User: The target is a Rieske domain-containing protein, and the binder is a nanobody, numbered sequentially along its chain.

Target sequence: MGYVSIGKLEDFADGKGSEVLVGARRIAVFRSGSTIRAIKNICPHEGDLLHRCAPKDGAAVCLGHGWRFSLETGACLKGNPESRVAVYPARVNSGEVEIDLG

Starting nanobody: QVQLQESGGGLVQAGGSLRLSCAASGSISNFDLFDWDRQAPGKQRELVATILKGPATYYADSVKGRFTISRDNAKNTVYLQMNSLKPEDTAVYYCNAATLGGLIVKDEYWGQGTQVTVSS

Predicted complex (target, then binder):
């Protein structure tokens, strides 16, 4: 699959999450300045959509019971330590946001 | 603007079935996705099922094999067939519809919810 464009950097609100739909994949996209992080949007705990809460300290926040997932690694930092979300490598290339879907 | 109204909820014993409907006040053929969410007391909303404009569907692990989402564009209605209900399925069920801007989820519309109560 490789990197695919999901939009322009300006289409993603700074400091907030967005949801991107690529085929059947629901992807949470978080922008911090010129940096983009992308993870699976569906929280493994109770199915909350992770894009709905602004990230804290480099982690996505699940609104249900406050579980947190590293935007870099997908590891659960608060909640069940065995839980994890998929991380999609992301980059900004000439103002285009691209993610690697594998 | 399109308005969504859920119906079909009620009280049912464990093992029973219910069919929820989400009726739209206008055409649903232009929406890119429909979700059924639910919210149990003291919990946040969780995604239950999705149906995309194409044929793809998604189900939360907790409902796979028991729930089926479908749509009828002619009736402007989306359905959730719920079989083998368990007490933990007790919640208010909401439908949501959305369009995309490119690949980004944009305009969202929500219904007001319908209560499902599953007694043991």

Every structure and binding outcome here is a prediction, and nothing has been measured.

Should the L52F variant be considered a predicted downgrade from the starting design?

Advisor: No, a predicted upgrade. In CDR2, leucine lies against the target's L21 and A24, whereas phenylalanine keeps A24 and trades L21 for R26. A ring of this size probably fits well against the arginine's long side chain. The binder's L33 and V105 now touch L21, though its Q44 leaves the target's G64. L52F becomes the running best.

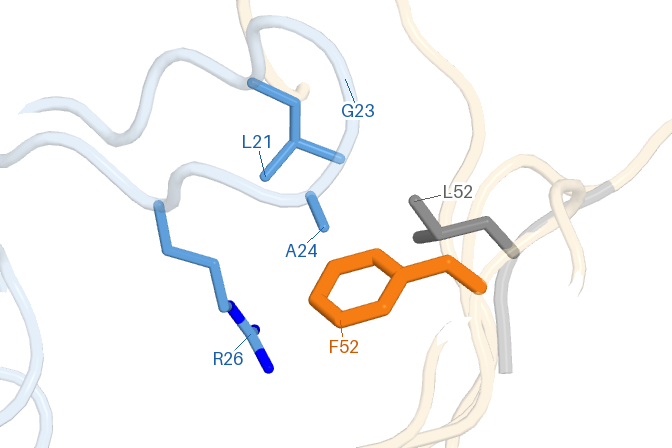
L52F beside the target's L21, A24 and R26, with the old side chain gray, the new one orange and target residues blue. Throughout, dashed lines are the polar contacts of just the one model drawn; only those that persist from model to model count as bonds in the text.

User: In the computational model, does L33P/L100W tighten or loosen the complex?

Advisor: It loosens the modelled complex severely, leaving no reliable pose. L33 in CDR1 and L100 in CDR3 both rest on the target's L21, and L33 also meets R26. Proline may distort CDR1 or tryptophan may crowd L21, but their effects can't be separated.

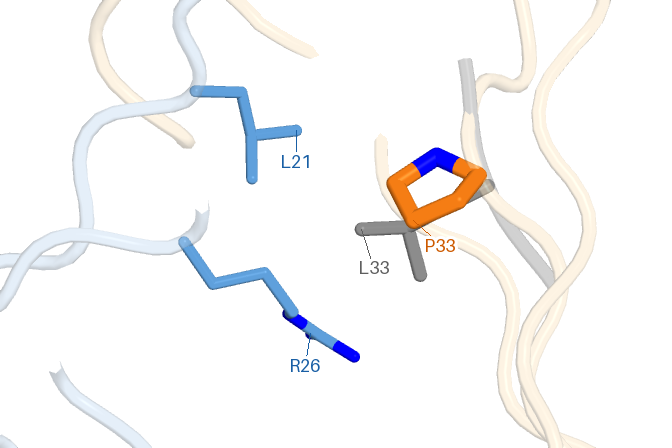
L33P with the target's L21 and R26.

User: With L33I/L103F, is predicted binding tightened or loosened?

Advisor: Seemingly neither. Isoleucine keeps the leucine's contacts with the target's L21 and R26. In CDR3, F103 retains the packing on the target's I6 and the backbone hydrogen bond to L21, and adds V22. Both swaps preserve hydrophobic character, which may explain the tolerance. The running best stays L52F.

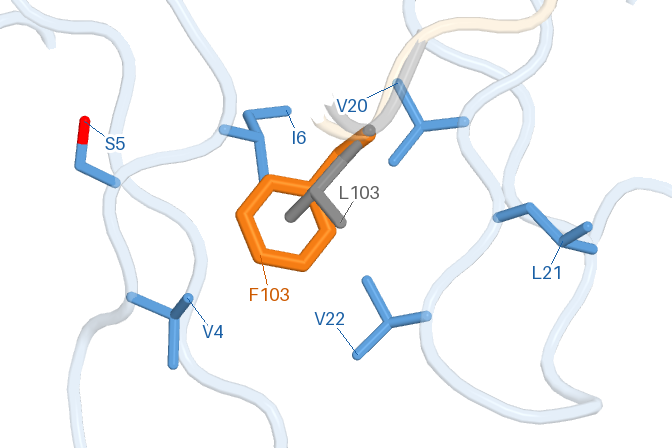
L103F among the target's I6, L21 and V22.

User: Is D35I/L103H likely to be harmful to binding?

Advisor: Yes, likely very harmful, and the model cannot place the binder with confidence. D35 in CDR1 forms a salt bridge with the target's R26, which isoleucine cannot do. That is a plausible cause, although histidine also replaces the leucine lying on the target's I6 and could contribute.

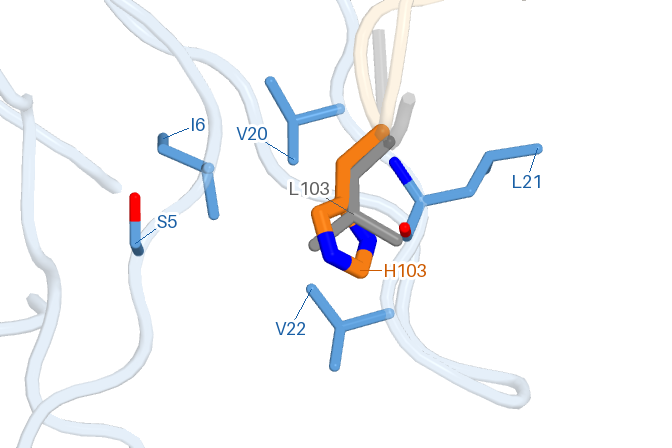
L103H near the target's I6, L21 and V22.

User: Would the I104P variant be expected to bind better or worse than the running best?

Advisor: Much worse in the prediction, with no dependable binding pose. I104 in CDR3 sits against the target's D11 and F12, between residues 103 and 105, whose backbones hydrogen-bond to a target strand. Proline probably disturbs that pairing as well as removing the isoleucine's packing.

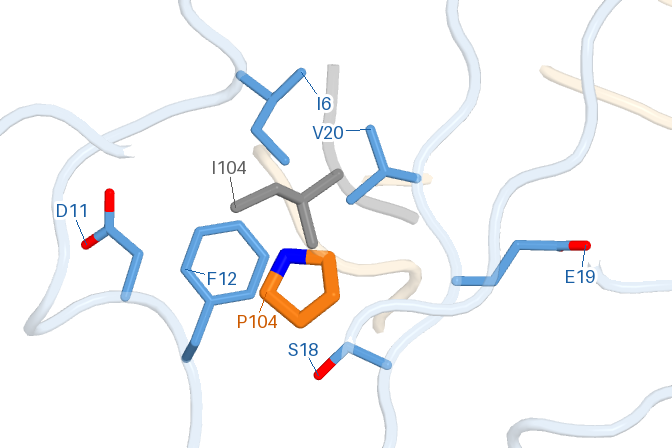
I104P with the target's D11, F12 and E19.

User: Does the model make L103K a downgrade from the running best?

Advisor: No, essentially a lateral move. Lysine keeps the leucine's packing on the target's I6 and its backbone bond to L21, while adding V22 and a hydrogen bond to the backbone of S5. Its carbon chain seems to stand in for leucine, and the cost of drawing its charge out of water may offset the new bond. It is not carried forward.

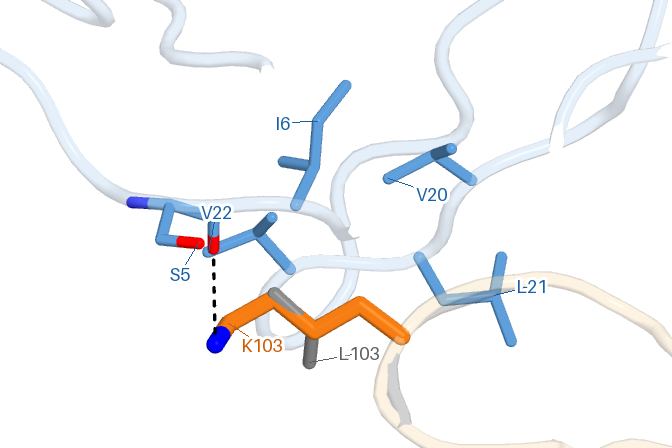
L103K alongside the target's S5, I6, L21 and V22.

User: Does I104Y tighten or loosen the modelled complex?

Advisor: It loosens it greatly, and no convincing pose emerges. Tyrosine is larger and more polar than the isoleucine that meets the target's D11 and F12. Together with the proline result, this suggests a site that is particular about shape.

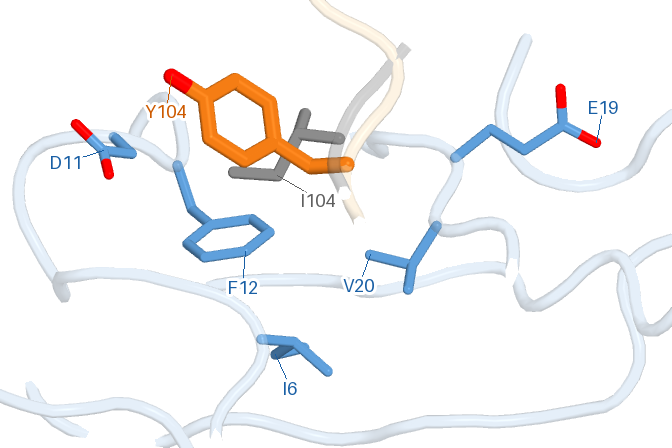
I104Y next to the target's D11 and F12.

User: With F34T/L103R, is binding tightened or loosened in the prediction?

Advisor: Tightened, by the look of it. Like leucine, R103 lies on the target's I6 and bonds to L21 through its backbone. It also reaches V4 and hydrogen-bonds to the backbone of S5. Elsewhere, the binder's Q44 regains the target's G64, while V105 slips off L21.

Arginine's reach may help, since lysine bonds to S5 without touching V4 and brings no gain. Position 34 in CDR1 has no consistent target contact before or after, but it could influence the loop's shape, so neither mutation gets sole credit. The running best is now F34T/L52F/L103R.

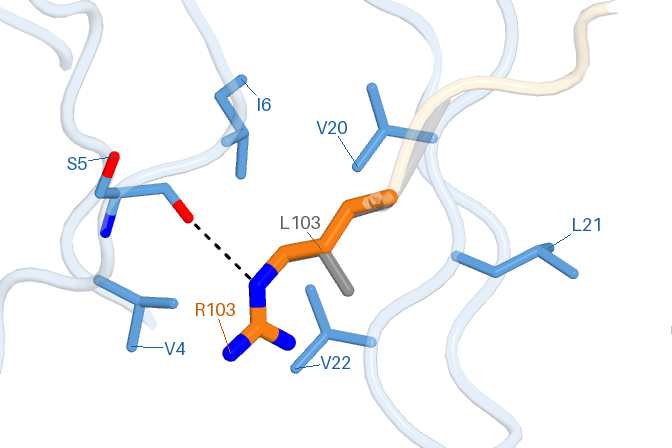
L103R with the target's V4, S5, I6 and L21.

User: Is F52P/V105W likely to harm binding?

Advisor: Yes, it is predicted to do serious harm, and the binder finds no trustworthy pose. Proline removes the ring that covers the target's A24 and R26. Tryptophan replaces a small CDR3 valine that packs on the target's E19 and pairs with its backbone. Either the lost ring or the added bulk could be responsible.

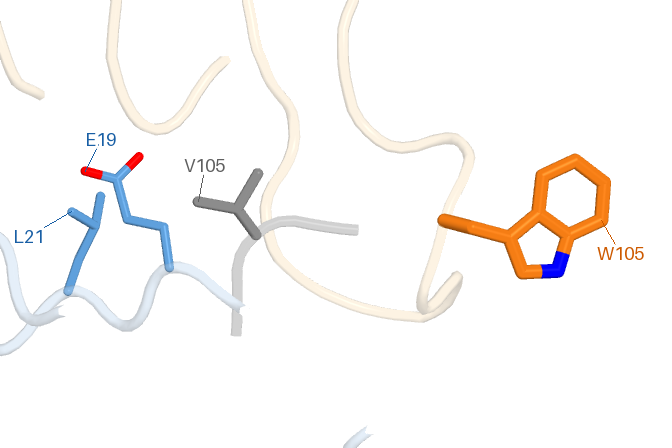
V105W laid onto the earlier design's pose, with the target's E19 and L21.

User: Would the L100Y variant be predicted to bind better or worse than the running best?

Advisor: Far worse, according to the model. Leucine simply rests on the target's L21. Tyrosine keeps that contact, adds V20 and hydrogen-bonds to E19, while the binder's D37 gains a salt bridge with the target's R52. These contacts don't explain the drop, though a bulky ring may be awkward so near the paired backbones.

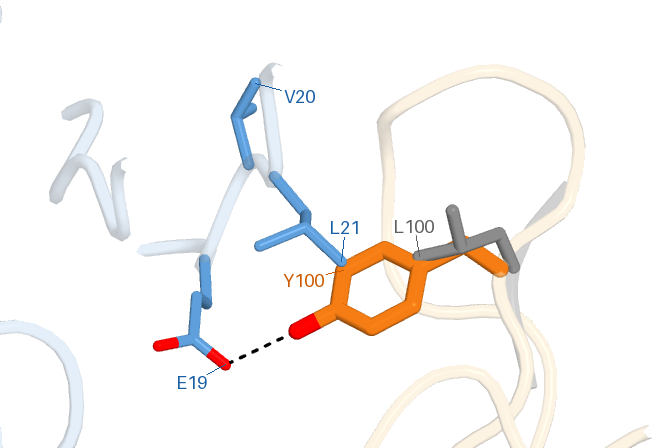
L100Y against the target's E19, V20 and L21.

User: Should D35H count as a predicted downgrade?

Advisor: Yes, a large one. The aspartate's salt bridge with the target's R26 becomes a hydrogen bond from histidine. The binder's L33 also loses L21 and R26, and its framework L47 loses the target's I42. Gains elsewhere, including a bridge from the binder's D37 to the target's R52, do not compensate. R26 appears to need a negatively charged partner.

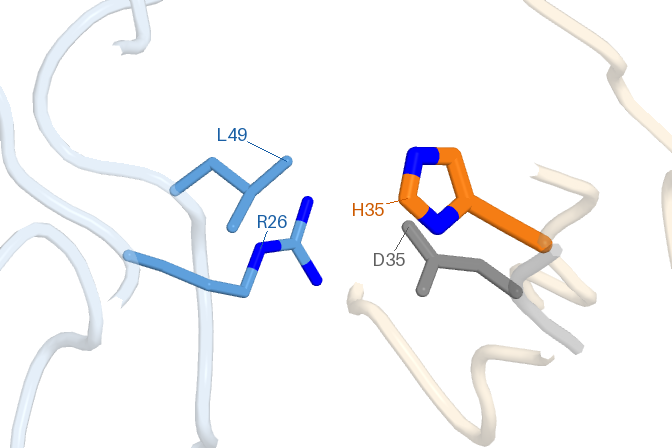
D35H with the target's R26 and L49.

User: In the model, does N96Q tighten or loosen the complex?

Advisor: Neither; the modelled complex is about as tight as before. At the base of CDR3, asparagine only grazes the target's R52, and the longer glutamine does the same. Exchanging amides at the fringe seems to matter little, and N96 stays.

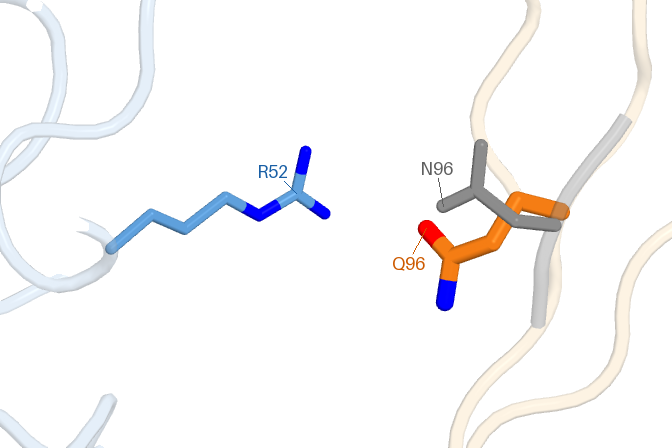
N96Q near the target's R52.

User: With F52L, is predicted binding tightened or loosened?

Advisor: Loosened considerably, by the look of it. Restoring the original leucine keeps the contact with the target's A24 but gives up R26. This supports the inference that phenylalanine earns its place by lying against that arginine.

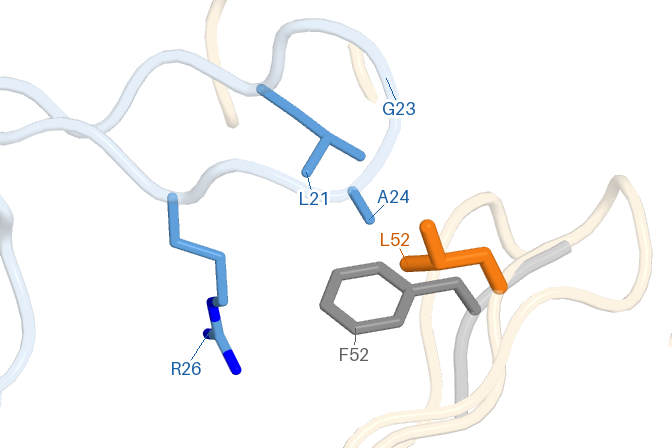
F52L beside the target's L21, A24 and R26.

User: Is I104E likely to be harmful to binding?

Advisor: Yes, likely very harmful, with no credible pose predicted. Glutamate would put a negative charge beside the target's acidic D11 and hydrophobic F12, where isoleucine packs. Since proline and tyrosine also fare badly, losing the isoleucine's fit may matter as much as the repulsion.

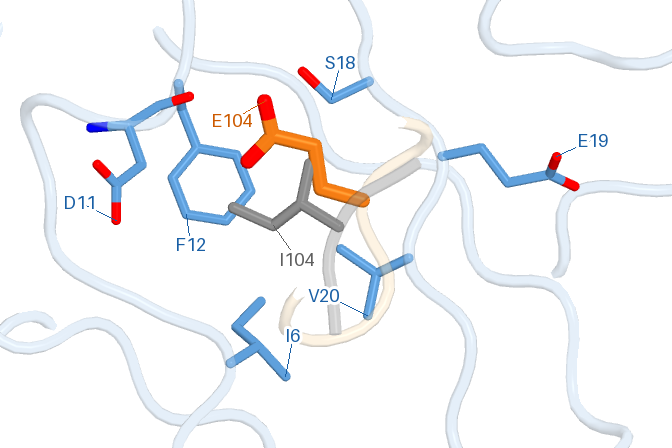
I104E laid onto the earlier design's pose, with the target's D11, F12 and E19.

User: Would the D35S/V105F variant be expected to bind better or worse than the running best?

Advisor: Much worse is the expectation. Serine reduces the salt bridge with the target's R26 to a hydrogen bond. F105 keeps valine's contacts with the target's E19 and spreads onto V20, L21 and R26. The pose shifts, with the binder's L47 moving from the target's I42 to A24 and its L33 leaving R26. The lost charge echoes D35H, but the larger ring may also be displacing the binder.

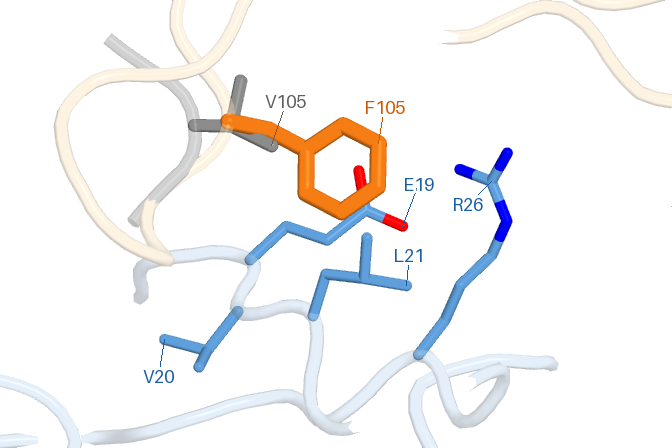
V105F with the target's E19, V20, L21 and R26.

User: Is F52W a predicted downgrade from the running best?

Advisor: Yes, a steep one. Tryptophan touches the same target residues as phenylalanine, A24 and R26, while the binder's V105 gains the target's L21 and its L47 loses I42. The contacts explain little here, but the larger ring may push the binder out of its favored position.

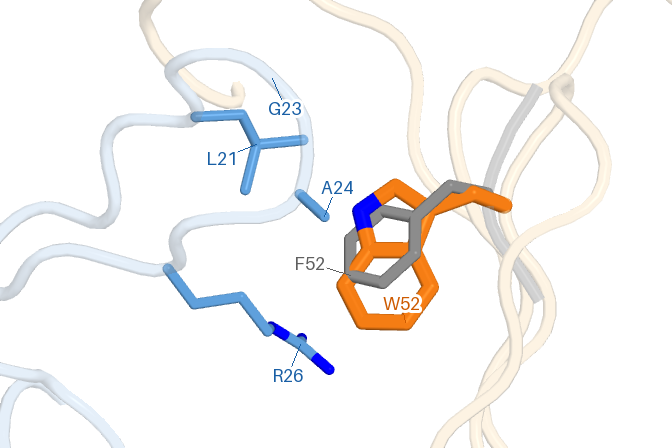
F52W beside the target's L21, A24 and R26.

User: Which design is best overall, and what does this target want from a binder?

Advisor: The best is F34T/L52F/L103R, which has a confidently modelled interface and is predicted to bind far better than the starting design.

Final nanobody: QVQLQESGGGLVQAGGSLRLSCAASGSISNFDLTDWDRQAPGKQRELVATIFKGPATYYADSVKGRFTISRDNAKNTVYLQMNSLKPEDTAVYYCNAATLGGRIVKDEYWGQGTQVTVSS

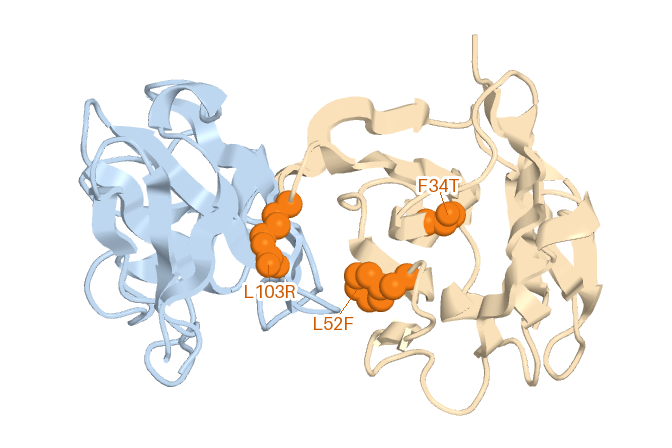
The whole final complex, with the target pale blue, the binder pale orange and the side chains that differ from the start as orange spheres.

The predictions favor a binder that surrounds the target's R26. Binder position 35 supplies a negative charge, T50 a hydrogen bond and position 52 a phenylalanine, with leucine apparently too small and tryptophan too large. The neighboring target residue L21 suits aliphatic side chains, such as leucine or isoleucine at 33 and leucine at 100.

They also favor a CDR3 that pairs along the target's strand, with the backbones of 103 and 105 bonded to L21 and E19. Between them, isoleucine at 104 fits the target's D11 and F12 better than any replacement tried. Position 103 is more forgiving, accepting several side chains that can lie on the target's I6. Its arginine, reaching V4 and S5, accompanies a predicted gain shared with F34T.

Further out, the binder's L47 and Y58 rest on the target's I42, and the binder's E46 sits near the target's own E46, a possible repulsion that no variant probes.

The predictions argue against removing the charge at 35, enlarging 52 or 100, and putting proline, tyrosine or glutamate at 104. Proline at 33 or 52 and aromatics at 105 are also suspect, though they appear only alongside other mutations. Throughout, preserving charge pairing and side-chain fit appears to count for more than adding contacts.